The target is a toxin of the RelE/ParE family, part of a type II toxin-antitoxin system. The site in question combines an exposed strand near its N-terminus with a helical surface, where hydrophobic side chains lie among charged ones.

Target sequence: MSGTWSLELTPRVFKQLKKLDKPVARRVLDELEKLVDSEYPQSHCKALTGNYSGLWRYRVGSYRVILDIDQGKLVLLALEVGHRSTNHR

The starting design is a helical minibinder of 74 residues: ETELEKIEKVIRYLSEVLEALSEAYSIVERAYSRAESGSPAGKKLERMLSILNREMRKTKNKLRKYRAFLMLEQ

The predicted pose of the binder on its target:
Amino acid sequence: MSGTWSLELTPRVFKQLKKLDKPVARRVLDELEKLVDSEYPQSHCKALTGNYSGLWRYRVGSYRVILDIDQGKLVLLALEVGHRSTNHR
Amino acid sequence: ETELEKIEKVIRYLSEVLEALSEAYSIVERAYSRAESGSPAGKKLERMLSILNREMRKTKNKLRKYRAFLMLEQ
């Protein structure tokens, strides 16, 4: 089950990170590195349902990261970063 | 020293580490290709390849993070 995962960031995530305070953006990136280096990244994430079924949410303080977790390729793809109170998916 | 300069130094360092790991991987891979399948030597070389591959992936992930840091500074 465990393997060495790759972290991928979309252009959208880069845009979203630039809108955050720099210390916050750096903390998000630090936590994503820790997640990708963990033995079981999915265990630290919550599966999403409904229209977002198949995607995952990873919490970093008051922010969350929406991820695509590809078990076959061992890729964590960050799709979205935002404040947890933001009501979009 | 500025934050940008610090980030650039780390990127250069990690790039050098990745190059060194890639070279080590090539050396071990060549030795593995000459080893008898299933032999004790072949099994040790296979473990070394696994370790090197893992370290290369960790280094690539850290590079991606620091390149993102660089973009945030600009």

The binder's second helix runs past target residues T4 to E8, across the hydrophobic F14, L17 and L29, and alongside the charged K22, R26, D30 and E33. Every structure here, and every gain, loss or tie, is a computational estimate rather than a measurement.

The first candidate changes E to L at position 73, where the end of the binder's second helix forms salt bridges with target K22 and R26. Which binds more tightly, the candidate or the starting design?

Prediction: The starting design, by a wide margin, so it remains the current lead. L73 rests against target K22, but the salt bridges are gone and some packing elsewhere is lost. This positive patch probably needs an acidic partner.

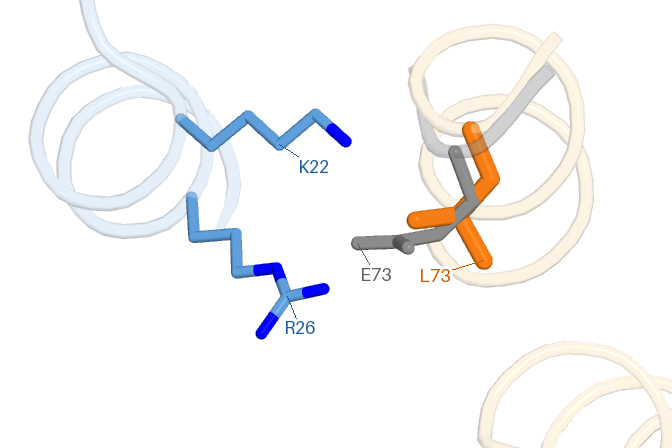
E to L at position 73 beside target K22 and R26, with the old side chain gray, the new one orange and target residues blue. In every panel, a dashed line is a polar contact in that particular model; a bond that most other predictions lack is treated as absent in the text.

Binder R57, earlier in that helix, lies against target T4 and hydrogen-bonds to its backbone. How does R to Q at position 57 affect the favorability of binding?

Prediction: It goes up, and this candidate becomes the current lead. Q57 lies along target T4, W5 and S6, while binder N61 gains a hydrogen bond to target D37. The shorter, neutral side chain seems to fit the strand better.

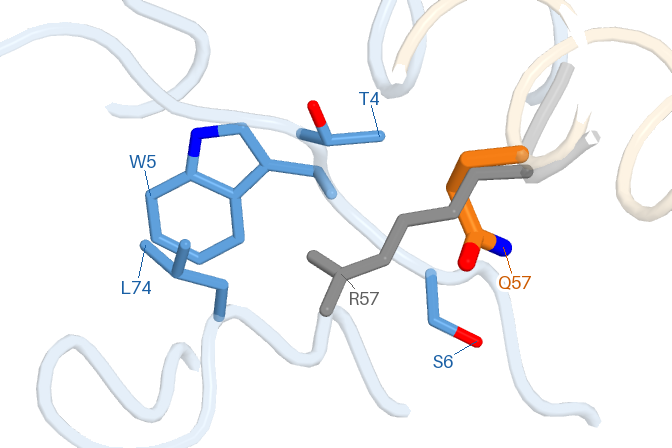
R to Q at position 57, with target T4, W5, S6 and L74.

On the binder's first helix, I7 only grazes target R26. After I to Y at position 7, how well does the design bind?

Prediction: Probably about as well as before, and the change is not kept. Tyrosine also just brushes R26. Binder E3 loses its packing and salt bridge with that arginine, apparently at little cost.

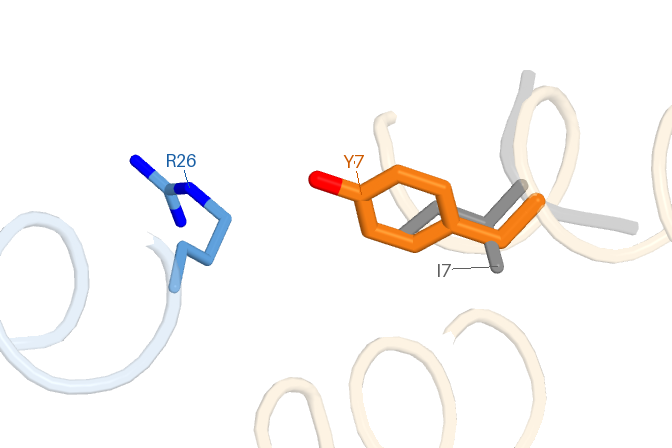
I to Y at position 7, with target R26.

Binder R64, in the second helix, hydrogen-bonds to the backbone of target L7, presses against L7 and E8, and pairs with the charge of E8. Would R to K at position 64 tighten or loosen the grip?

Prediction: Tighten it, giving a new lead. Lysine keeps the backbone bond and salt bridge and adds a hydrogen bond to target S6, which may outweigh the packing it gives up.

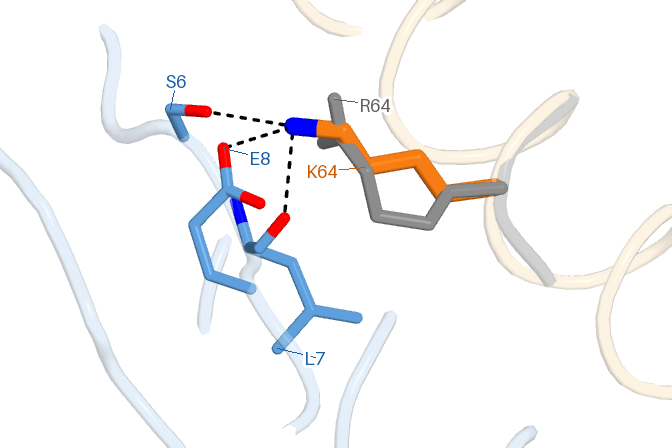
R to K at position 64, with target S6, L7 and E8.

A turn further along, binder A68 sits against target F14 and L29. Does A to E at position 68 weaken or strengthen the hold?

Prediction: It weakens it greatly, so alanine stays. The binder can no longer be placed reliably on the target. A larger, charged side chain is probably hard to bury on this hydrophobic surface.

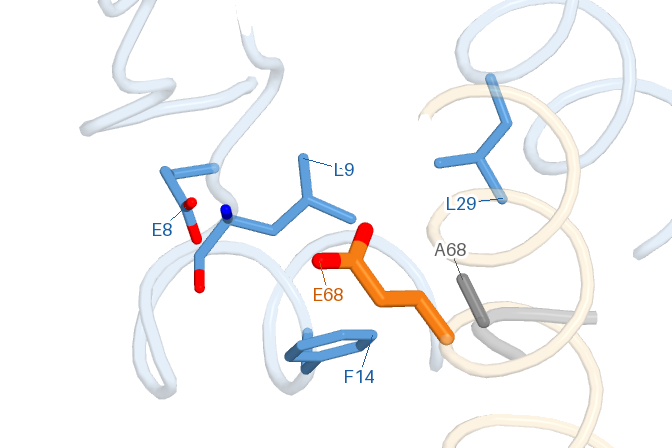
A to E at position 68, laid onto the earlier design's pose, with target E8, L9, F14 and L29.

Near the helix's end, binder L72 nestles against target L17 and K18. With L to A at position 72, which binds more tightly, the candidate or the current lead?

Prediction: The current lead, by far. No dependable bound arrangement emerges for the candidate. Alanine is likely too small to cover the surface that leucine buries.

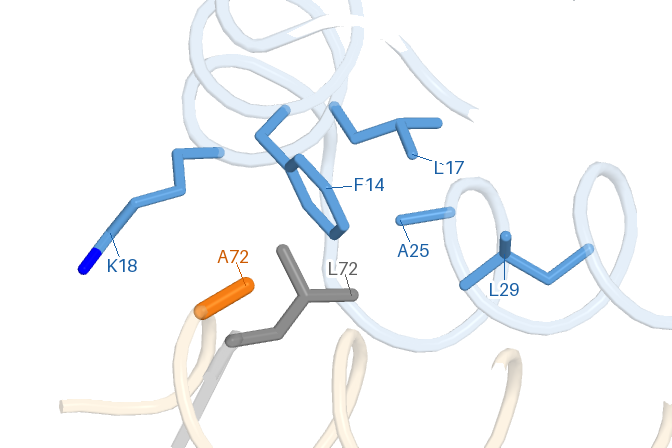
L to A at position 72, laid onto the earlier design's pose, with target F14, L17, K18, A25 and L29.

In the first helix, binder E3 forms a salt bridge with target R26, which binder I7 skims. What do E to H at position 3 and I to R at position 7 together do to the favorability of binding?

Prediction: It goes down, and neither is kept. H3 finds no stable contact, R7 puts a positive charge near target R26, and binder E73 loses its bridge to target K22. Repulsion is a plausible cause, though the pairing leaves each change's share uncertain.

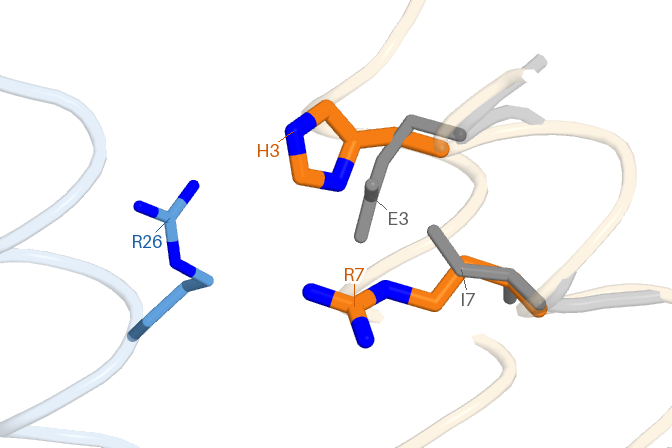
E to H at position 3 and I to R at position 7, with target R26.

Binder Q57 contacts target T4, W5 and S6, and its neighbor K58 leans on target D37. After Q to D at position 57 and K to R at position 58, how well does the design bind?

Prediction: Probably less well, so the lead stands. D57 reaches only target T4, and R58 hardly meets D37. Binder N61 loses its bond to D37, and binder K62 its packing on target E33. The thinner contact may explain the decline, and either change could be responsible.

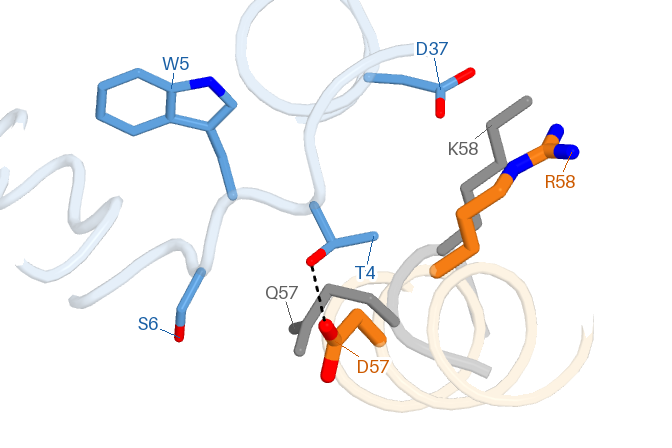
Q to D at position 57 and K to R at position 58, with target T4, W5, S6 and D37.

Binder N61 hydrogen-bonds to target D37 and the backbone of W5 and L7, and touches V36. Would N to S at position 61, together with Q to Y at position 57 beside target T4 to S6, tighten or loosen the grip?

Prediction: Loosen it severely, and both are dropped. The modelled placement becomes too uncertain to read contacts from. Serine may be unable to replace an amide that both donates and accepts backbone hydrogen bonds, but the bulky tyrosine could also interfere.

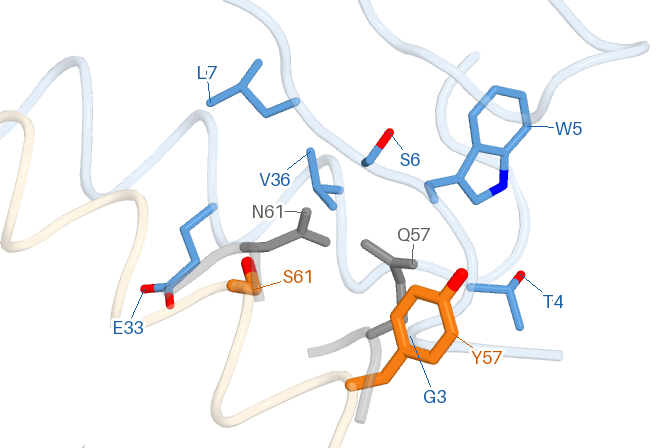
Q to Y at position 57 and N to S at position 61, with target G3 to L7, E33 and V36.

Binder K65 lies across target L29 and E33 and makes salt bridges with D30 and E33. Does K to R at position 65 weaken or strengthen binding?

Prediction: It weakens it sharply, so lysine stays. The candidate has no well-defined position on the target. Since the charge is unchanged, arginine's broader tip may be a poor fit here.

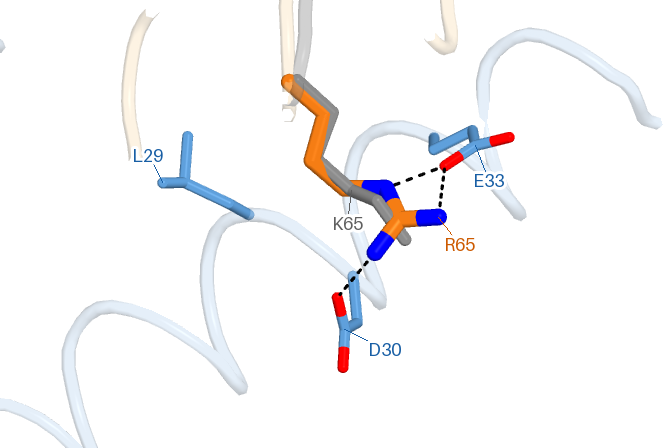
K to R at position 65, with target L29, D30 and E33.

N to E at position 61 replaces the binder amide that links the target's W5 and L7 backbone with V36 and D37. Which holds more tightly, this candidate or the current lead?

Prediction: The current lead, by a long way. E61 touches target S6 and V36 and keeps the L7 bond, but loses those to W5 and D37. Binder Q57 and K62 also lose packing. Charged glutamate cannot donate hydrogen bonds, which probably makes it a poor match for the strand edge.

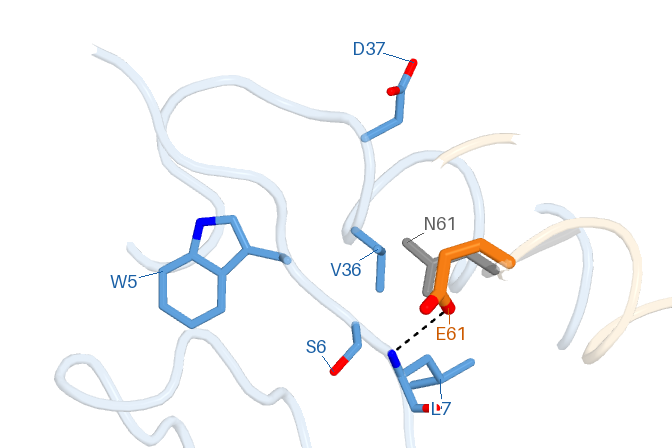
N to E at position 61, with target W5, S6, L7, V36 and D37.

Binder K64 makes polar contacts with target S6, L7 and E8, while binder M71 rests on target F14. How is the favorability of binding affected by K to V at position 64 plus M to F at position 71?

Prediction: It rises, and both changes enter the lead. V64 trades the polar contacts for packing against target L7 and L9. F71 meets target F14 and K18, and the backbones of binder F71 and Q74 hydrogen-bond to K18. Binder Q57 gains a bond to target S6, though binder A68 loses touch with F14. Better hydrophobic coverage is a likely reason, but neither change can be credited alone.

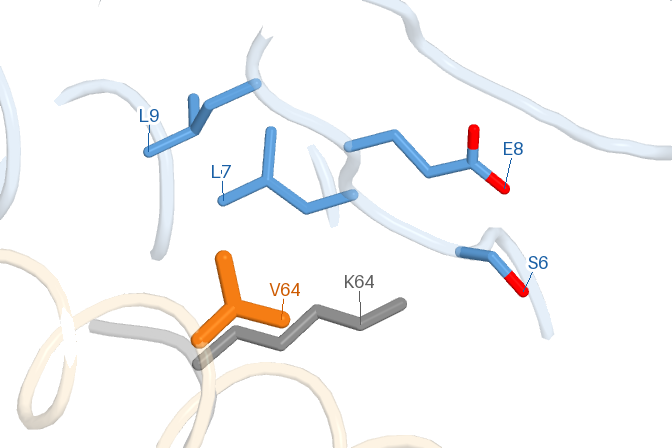
K to V at position 64, with target S6, L7, E8 and L9.

Binder E3 still pairs with the charge of target R26. After E to Q at position 3, how well does the design bind?

Prediction: Probably about equally well, and the lead keeps glutamate. Q3 makes only glancing contact with R26, suggesting that this salt bridge contributes little.

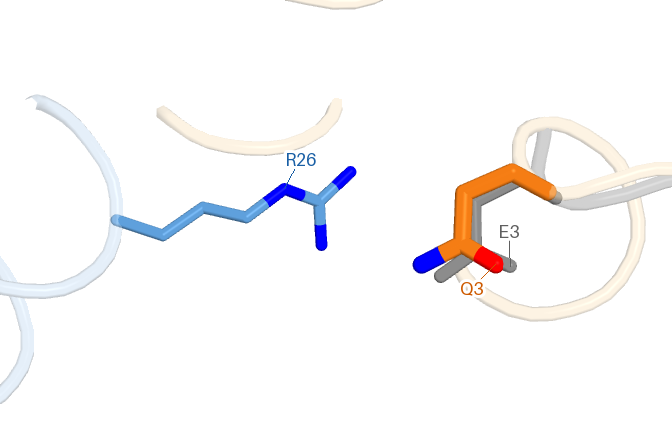
E to Q at position 3, with target R26.

Binder Q57 lines target T4 to S6 and hydrogen-bonds to S6, while binder F69 covers target R26 and L29. Would Q to M at position 57 with F to G at position 69 tighten or loosen the grip?

Prediction: Loosen it greatly, so neither carries forward. M57 keeps the packing without the hydrogen bond, G69 scarcely reaches L29, and binder E3 loses its salt bridge. New packing by binder N61 and A68 does not compensate. Trading an aromatic ring for helix-destabilizing glycine is a plausible cause, though it is not tested alone.

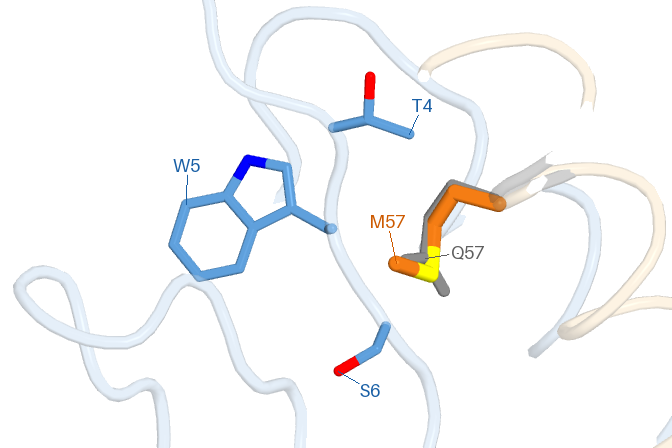
Q to M at position 57, with target T4, W5 and S6.

Binder K58 now only brushes target D37, and binder F71 engages target F14 and K18. Do K to R at position 58 and F to Y at position 71 weaken or strengthen the hold?

Prediction: Neither, essentially, and the lead is unchanged. Both new side chains reproduce the old contacts, although binder N61 loses its bond to D37. Either aromatic ring appears acceptable at position 71.

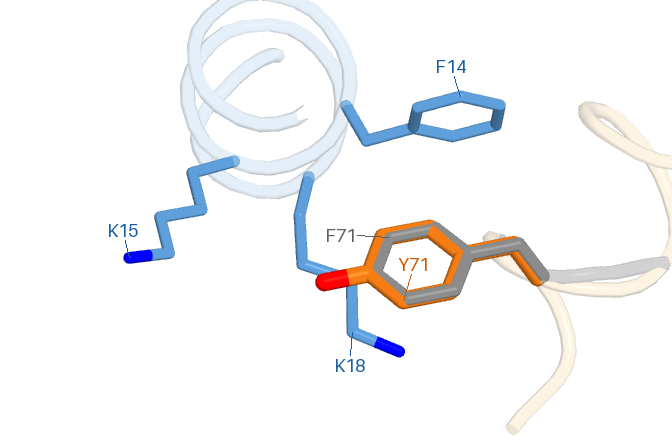
F to Y at position 71, with target F14, K15 and K18.

Binder E19, in the first helix, has no lasting contact with the target. With E to R at position 19, which binds more tightly, the candidate or the current lead?

Prediction: They look equivalent, so the lead stays. R19 also remains clear of the target, which probably explains why reversing the charge matters little. Binder R54 gains a hydrogen bond to the backbone of target G3, without evident benefit.

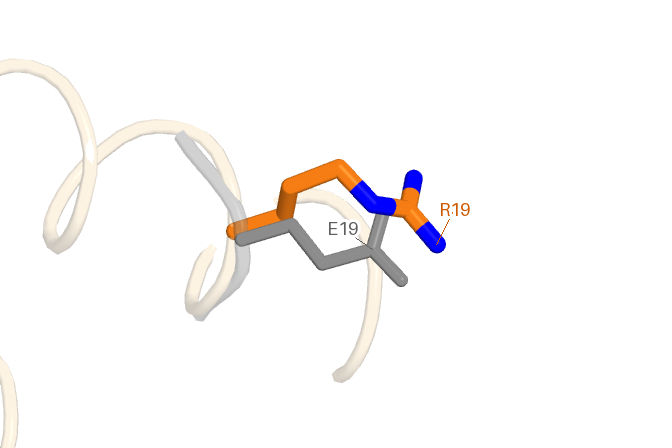
E to R at position 19, with no target residue near enough to draw.

The best design overall differs from the start by R to Q at position 57, R to V at position 64 and M to F at position 71. It is predicted to bind far better than the start, with a confidently modelled interface.

Final sequence: ETELEKIEKVIRYLSEVLEALSEAYSIVERAYSRAESGSPAGKKLERMLSILNREMQKTKNKLVKYRAFLFLEQ

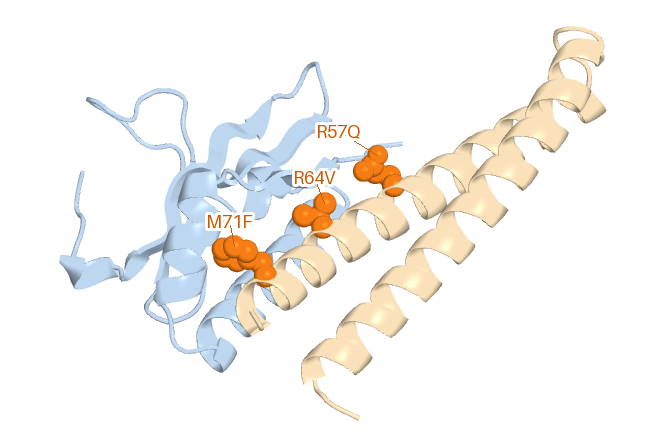
The final complex, with the target pale blue, the binder pale orange and side chains that differ from the start as orange spheres.

The predictions favor a binder whose second helix matches each part of the site in turn. Along the target's strand, they favor neutral amides: glutamine at position 57 and especially asparagine at 61, which bonds to the backbone. Over the hydrophobic surface, they favor a small alanine at 68, leucine at 72 and probably phenylalanine at 69, along with the combination of valine at 64 and an aromatic ring at 71. The charges that appear to matter most are binder K65, facing target D30 and E33, and binder E73, facing target K22 and R26.

The first helix looks more tolerant, though a positive charge near target R26 is probably best avoided. The predictions also argue against glutamate at binder position 61 or 68, trimming the large hydrophobic side chains, removing the acid at 73, and assuming that arginine can stand in for lysine at 65.